How do you grip a greasy patch that is bordered by charges? On the Ata19 protein from Actinomycetes, this site combines a helix bearing leucine, isoleucine, valine and phenylalanine with nearby acidic and basic side chains. An antibody Fv has to cover the nonpolar surface while compensating any charge it takes away from water.

Target: MTATDDTRRDHVIELVKKALADRPHIADPDSLTADTPLGAAGVDSLDLIVIFSYFEKHWAIPFDDDVLDPGLFDTFGSLAATLLAQADAHGRELV

Starting Fv: VH: QVQLVQSGAEVKKPGSSVKVSCKASGGSFSRHSISWVRQAPGQGLEWMGGIFRIGGVTNYAQKFQGRVTITADESTSTAYMELSSLRSEDTAVYYCARFIYEMSAESDGGLIKLDIWGQGTTVTVSS VL: QSALTQPASVSASPGQSITISCTGTSSDGGRFGPVSWYQQHPGKAPKLLIFDVSTRPSGVSHRFSGSKSGNTASLTISGLQAEDEADYYCASLNVNLEEVFGTGTKVTVL

Here is the predicted structure of the unmutated complex.
Amino acid sequence: MTATDDTRRDHVIELVKKALADRPHIADPDSLTADTPLGAAGVDSLDLIVIFSYFEKHWAIPFDDDVLDPGLFDTFGSLAATLLAQADAHGRELV
Amino acid sequence: QVQLVQSGAEVKKPGSSVKVSCKASGGSFSRHSISWVRQAPGQGLEWMGGIFRIGGVTNYAQKFQGRVTITADESTSTAYMELSSLRSEDTAVYYCARFIYEMSAESDGGLIKLDIWGQGTTVTVSS
Amino acid sequence: QSALTQPASVSASPGQSITISCTGTSSDGGRFGPVSWYQQHPGKAPKLLIFDVSTRPSGVSHRFSGSKSGNTASLTISGLQAEDEADYYCASLNVNLEEVFGTGTKVTVL
Repeated sequence: MTATDDTRRDHVIELVKKALADRPHIADPDSLTADTPLGAAGVDSLDLIVIFSYFEKHWAIPFDDDVLDPGLFDTFGSLAATLLAQADAHGRELV
Repeated sequence: QVQLVQSGAEVKKPGSSVKVSCKASGGSFSRHSISWVRQAPGQGLEWMGGIFRIGGVTNYAQKFQGRVTITADESTSTAYMELSSLRSEDTAVYYCARFIYEMSAESDGGLIKLDIWGQGTTVTVSS
Repeated sequence: QSALTQPASVSASPGQSITISCTGTSSDGGRFGPVSWYQQHPGKAPKLLIFDVSTRPSGVSHRFSGSKSGNTASLTISGLQAEDEADYYCASLNVNLEEVFGTGTKVTVL
């Protein structure tokens, strides 16, 4: 993981925290790192829908219906990497 | 243009189940997120549950948890709502509606838009 | 599940303006998020009029406007016309991503 990749990943993690801001059961945002498991933070299937729906609008890209495949991600870092891969595949600039 | 077409009227006995279909056609997506909303005679709208396009995740109103099942068949673009253990107070018009979940432009809160509705299916539960 | 509170009925003469209120309840943690409004004519399915407090979908008349202040959202119908006679429902998403409809308001054009 290069420094540029870490910077982009950390930016996406901050956007994920924004997407979850209205979800009351999620662990304190200041305690969340790239290594934090999603389940440990209280993230469930509905929260994943909130996150992916946020990025579908924010980046104006359509996600696949099966993006919630359990083998794709399990931490905030791996979720951010999955989201970045989607943005890059659609040629979107990171905002 | 997306259209939602529902199955026909049903007359059911107490204790039985009903399964209503909602077929989507048109639009740029092969799948849609579908909610089910019912309306008893002379009453208001009541949200029952929905199924999200992404992941096929279902969400049910607490009142209907355990009695309602919402499913989708991706190959036919058809959603289904099954309500079990029917009672007379389940007599209503049942609507399907496409919904779009998104974050509010002015807050961190989410919203859904029920922007396309089916024609409704009358279910009558009587002895 | 709680309903959002609306007046049961509102009436006015053609050309007048009316306002329908929608007040959130505290039964689900006091949350009152962005409000949508739906119009329903007798025997017909509801139609989306307003979402995200004040945004009109394409094709909805500019005579319909929405606002929100504190725990109360409002739908205003200006230049009231006979075809506006219908039932109107507000709706909001609760913390469990369940859509909660208001109690409904019957608008009568005198």

All structures and outcomes here are computed from models of the interface, not measured. Binder residues carry a VH or VL label, unlabelled residues belong to the target, and numbering is sequential along each chain. Each trial makes its swaps in the parent, the best design so far, and only improvements carry forward.

Q: In CDR-H2, VH R53 forms salt bridges with E56 and D65 and hydrogen-bonds to the F63 backbone. In CDR-H3, VH G109 grazes D22. Before I order VH R53G + VH G109W, is it predicted to hurt binding?

A: Yes, badly. Glycine loses all those links, tryptophan still only grazes D22, and the Fv shifts. The missing arginine is the likelier cause.

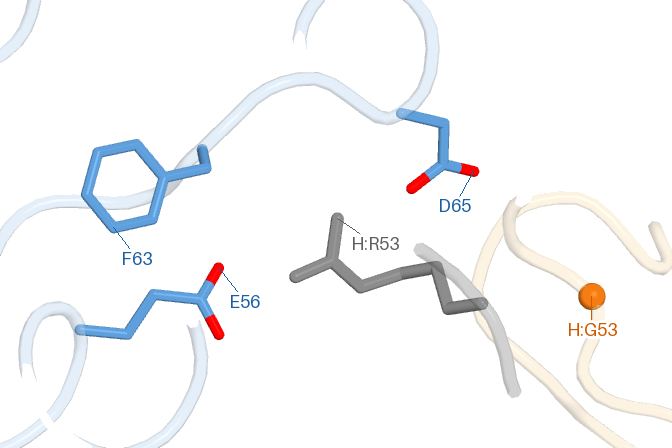
VH R53G near E56, F63 and D65, with the old side chain gray, the new residue orange and the target blue. Here and below, any dashes link polar atoms that lie close in one sampled model; only those that persist from model to model count as bonds in the text.

Q: VH Y101 in CDR-H3 rests on V50 and S53, while VL R31 in CDR-L1 engages the charge and backbone of D22. How does predicted affinity change with VH Y101S + VL R31N?

A: It falls sharply. Serine only brushes S53, asparagine lets go of D22, and in the shifted pose VH M103 leaves Y54 and K57. Both replacements seem too short.

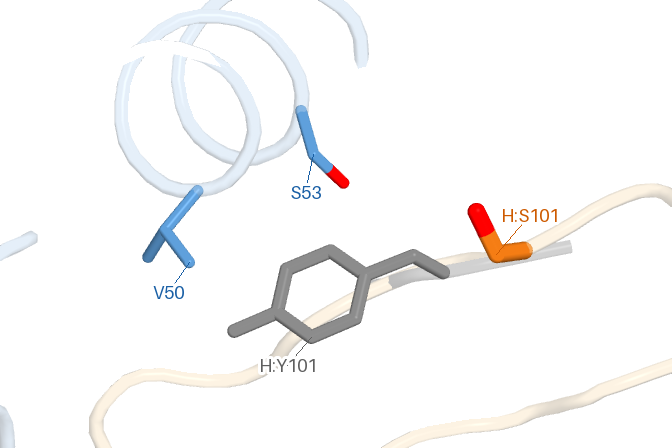
VH Y101S beside V50 and S53.

Q: VH F52 lies on I49, next to the salt-bridging VH R53. In CDR-L3, VL N96 skims L46 and VL L97 meets R23 and L46. Would VH F52Y + VH R53L + VL N96G + VL L97R be a predicted gain or loss?

A: A large loss. No reliable pose emerges, so there are no contacts to explain it.

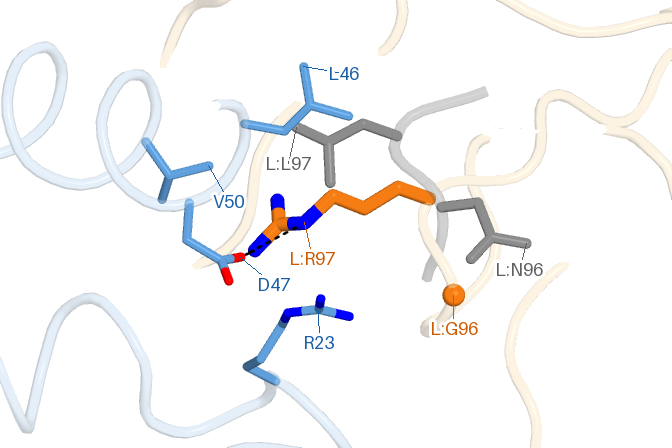
VL L97R + VL N96G with R23, L46, D47 and V50.

Q: In CDR-H2, VH I54 touches I49 and L68, and VH N59 touches L46. Does VH I54F + VH N59D retain less predicted affinity than the parent?

A: Yes, far less. Phenylalanine reaches I49, F52 and F63, but the Fv moves, breaking the backbone bond from VH G55 to D65 and the VL R31 salt bridge. The ring may be too bulky, or aspartate poorly suited to oily L46.

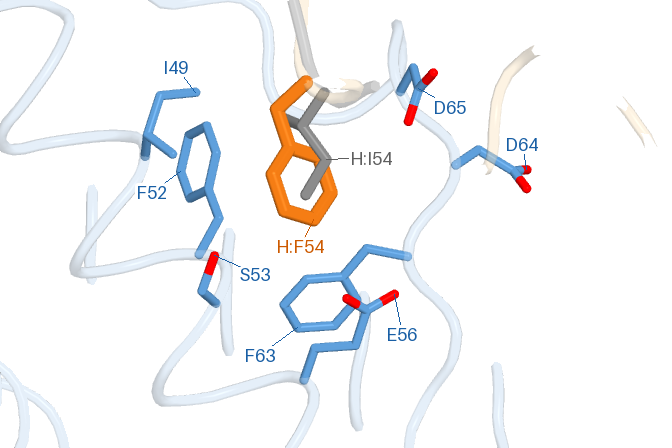
VH I54F among I49, F52, F63 and D65.

Q: VH V57 in CDR-H2 covers S45 and I49, and VH Y101 covers V50 and S53. Is VH V57I + VH Y101F expected to hold on as well as before?

A: Yes, about as well, so the parent stays. Both residues keep their partners, as their similar shapes would suggest.

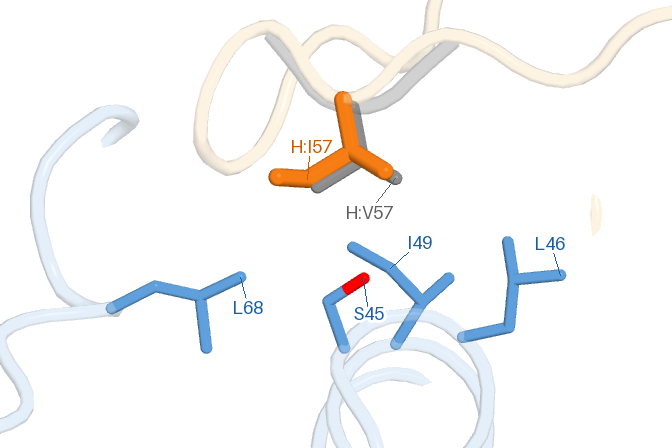
VH V57I beside S45, L46 and I49.

Q: In CDR-H1, VH F29 makes no lasting contact and VH R31 pairs with D65. VH I54 meets I49 and L68, and VH G109 grazes D22. Does VH F29I + VH R31K + VH I54L + VH G109K weaken the modelled interaction?

A: No, it tightens, and this becomes the parent. VH K109 gains a salt bridge to D22, while VH K31 releases D65, VH L54 keeps only L68 and VH I29 stays uninvolved. The new charge pair may outweigh the losses, though no swap is isolated.

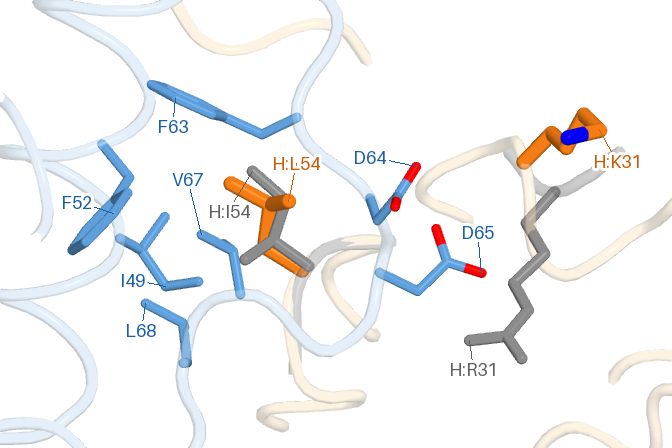
VH I54L + VH R31K with I49, D65 and L68.

Q: VH L54 now rests on L68, and VL L97 on R23 and L46. Before I order VH L54R + VL L97K, should I expect binding to suffer?

A: Yes, severely. VH R54 engages E56, D65 and the F63 backbone, and VL K97 pairs with D22, but VH R53 loses E56 and F63. The adjacent arginines probably compete for the same partners.

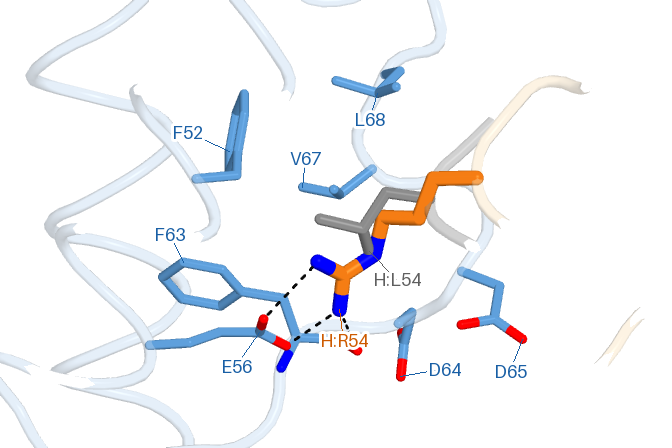
VH L54R near E56, F63, D65 and L68.

Q: VH L54 touches L68. In CDR-H3, VH M103 skims A19, Y54 and K57, and VH D108 meets A21. VL V95 in CDR-L3 holds R23 and P24. What happens to predicted affinity with VH L54I + VH M103G + VH D108G + VL V95I?

A: It drops steeply. VH I54 adds I49 and F52, and VL I95 keeps its partners, but the glycines touch almost nothing. They may also make CDR-H3 too floppy.

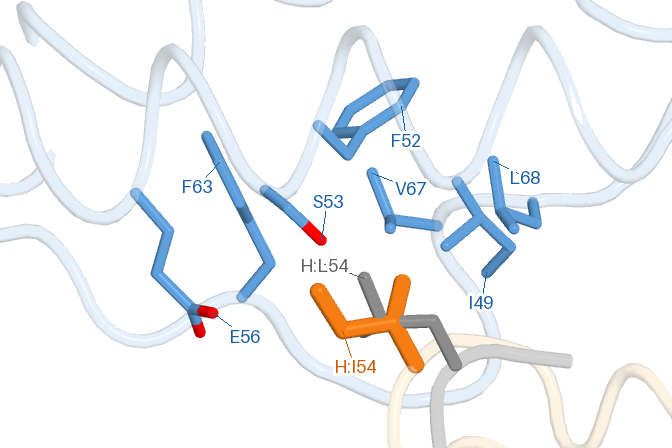
VH L54I with I49, F52 and L68.

Q: VH R53 links E56, D65 and F63, and VH N59 leans on L46. Is VH R53D + VH N59L a gain or a loss for computed binding?

A: A heavy loss. Aspartate hardly reaches D65, and leucine only skims L46. An acid facing two target acids plausibly turns attraction into repulsion.

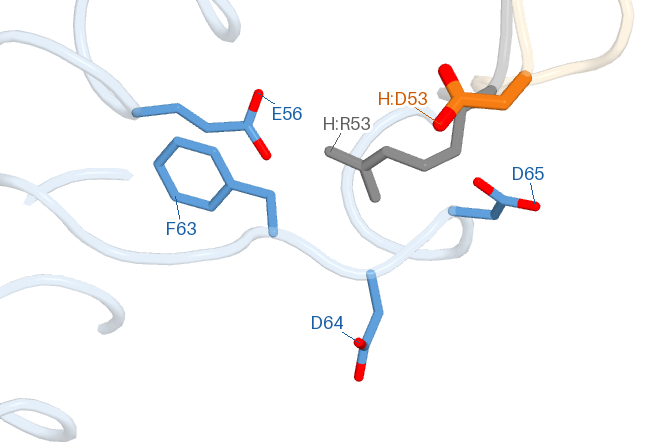
VH R53D near E56, F63 and D65.

Q: VH D108 sits against A21, and VL R31 pairs with D22. Does VH D108S + VL R31K retain less predicted affinity?

A: No, about the same, and the parent stays. Serine brushes A21 and D22, while lysine makes no stable contact. The lost salt bridge may be dispensable with VH K109 also serving D22.

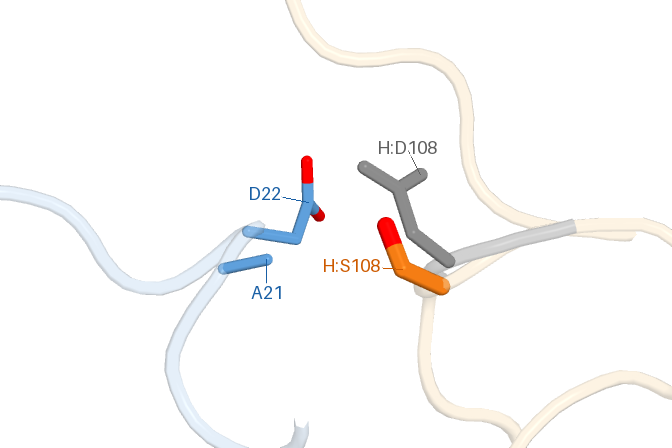
VH D108S beside A21 and D22.

Q: VH V57 contacts S45 and I49, and VH N59 contacts L46. Does VH V57I + VH N59W hold on as well in the model?

A: Yes, and even better, making it the new parent. Isoleucine keeps its partners and tryptophan spans L46 and I49. VH F52 and VH L54 now reach the target's F52, and VH L54 adds F63. Broader nonpolar burial probably repays the loss of the VH G55 backbone bond.

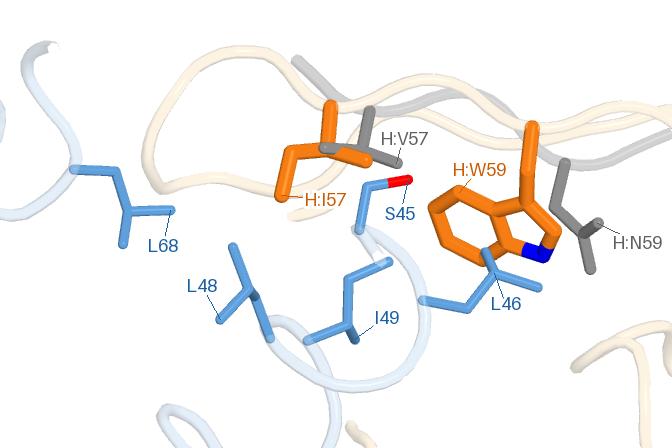
VH V57I + VH N59W along S45, L46 and I49.

Q: VH R53 bridges E56 and D65, VH W59 covers L46 and I49, VL R31 pairs with D22, and VL L97 touches R23, L46, I49 and V50. Does VH R53M + VH W59M + VL R31H + VL L97F weaken the predicted interaction?

A: Yes, greatly. VH M53 and VL H31 disengage, VH M59 keeps only L46, VL F97 keeps L46 and V50, and the pose moves. Lost charge pairing and thinner packing likely both contribute.

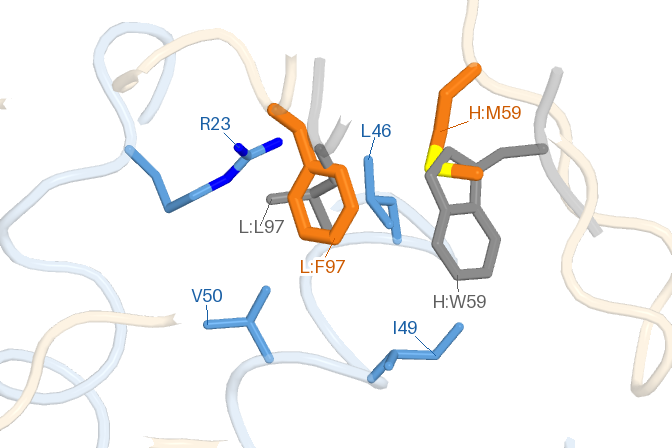
VL L97F + VH W59M with R23, L46, I49 and V50.

Q: VH Y101 lies on V50 and S53, while VH K113, also in CDR-H3, has no regular partner. Before I order VH Y101F + VH K113R, does it hurt predicted binding?

A: Yes, it does. Phenylalanine keeps the same contacts and arginine finds none. Elsewhere, VH K31 gains D65, but VH F52 leaves the target's F52 and VH G110 loses its backbone bond to D22, so the cost may be indirect.

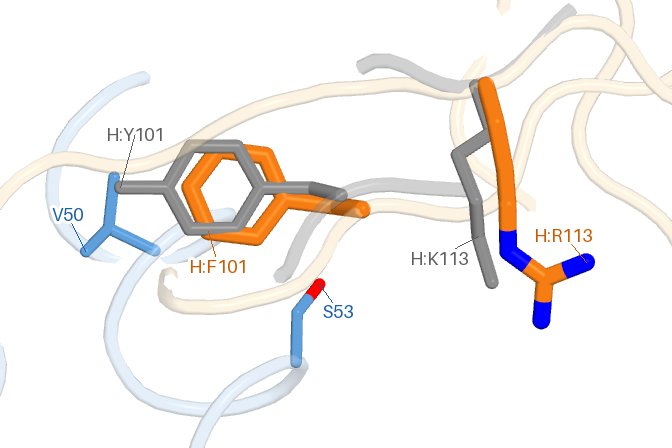
VH Y101F + VH K113R with V50 and S53.

Q: VH F52 nestles against the target's I49 and F52, and VH Y101 against V50 and S53. How does predicted affinity respond to VH F52Y + VH Y101F?

A: It falls. VH Y52 trades the target's F52 for a hydrogen bond to S53, perhaps a poor exchange. VH F101 keeps its partners, but VH G110 again loses D22.

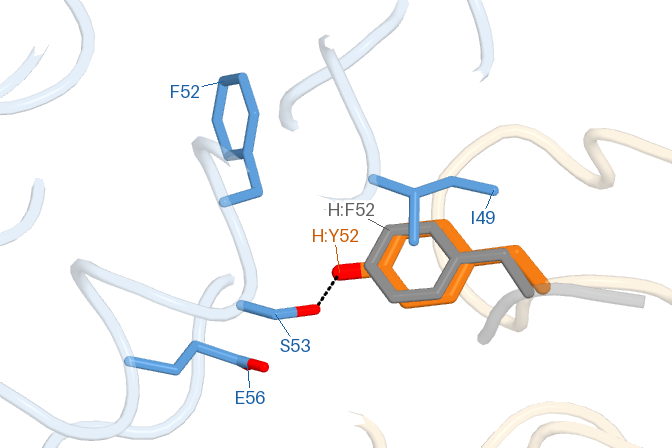
VH F52Y beside the target's I49, F52 and S53.

Q: VH F52 meets the target's I49 and F52, and VH W59 spans L46 and I49. Would VH F52Y + VH W59G be a modelled gain or loss?

A: A large loss. Tyrosine settles on L46 and I49, glycine contacts nothing, and VL L97 slips off I49 and V50. Removing the indole probably leaves a gap over the helix.

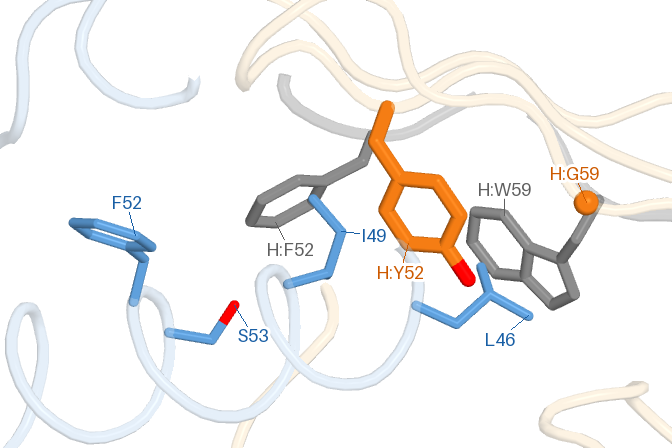
VH F52Y + VH W59G with the target's L46, I49 and F52.

Q: VH Y101 covers V50 and S53, VH M103 meets Y54, VL R31 pairs with D22, and VL V95 holds R23 and P24. Is VH Y101H + VH M103F + VL R31K + VL V95E predicted to hold on as well?

A: No, far less well. Both new rings add helix contacts, but VL K31 disengages, VL E95 only grazes R23, and VH E102 loses its salt bridge to K57. Those losses at the edges apparently outweigh the central gains.

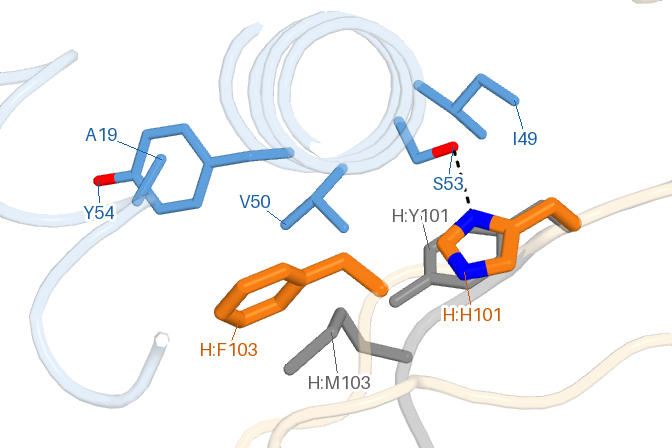
VH M103F + VH Y101H near V50, S53 and Y54, with the old binder laid onto the new pose.

The best design carries VH F29I + VH R31K + VH I54L + VH V57I + VH N59W + VH G109K. Its interface is confidently modelled, and its predicted binding is far better than the start's.

Final Fv: VH: QVQLVQSGAEVKKPGSSVKVSCKASGGSISKHSISWVRQAPGQGLEWMGGIFRLGGITWYAQKFQGRVTITADESTSTAYMELSSLRSEDTAVYYCARFIYEMSAESDKGLIKLDIWGQGTTVTVSS VL: QSALTQPASVSASPGQSITISCTGTSSDGGRFGPVSWYQQHPGKAPKLLIFDVSTRPSGVSHRFSGSKSGNTASLTISGLQAEDEADYYCASLNVNLEEVFGTGTKVTVL

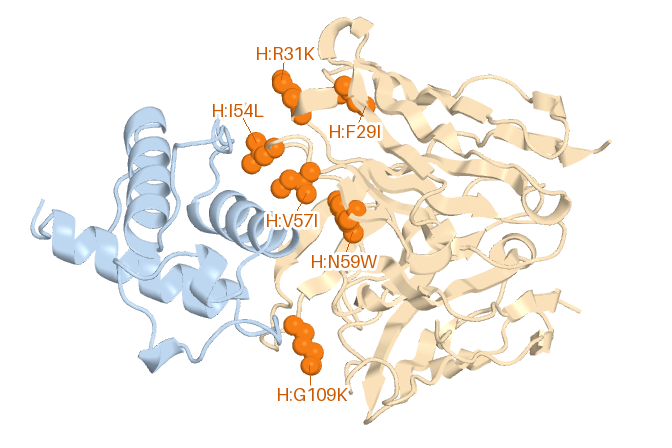
The final complex, with the target pale blue, the binder pale orange and changed side chains as orange spheres.

The predictions favor a nonpolar cover over the target's helix and neighboring loop: aromatic VH F52 and VH W59, aliphatic VH L54, VH I57 and VL L97, and a ring at VH 101, with tyrosine the safest choice. Around that core, they favor complementary charges, above all VH R53 at E56 and D65, along with VH E102 at K57 and a basic residue near D22. VH M103 against Y54 and VL V95 against R23 and P24 complete the edge.

Because the swaps come in groups, individual blame remains an inference. Still, the predictions argue against replacing VH R53, crowding it with a second arginine, putting charges on the hydrophobic patch, or trimming contact residues to glycine.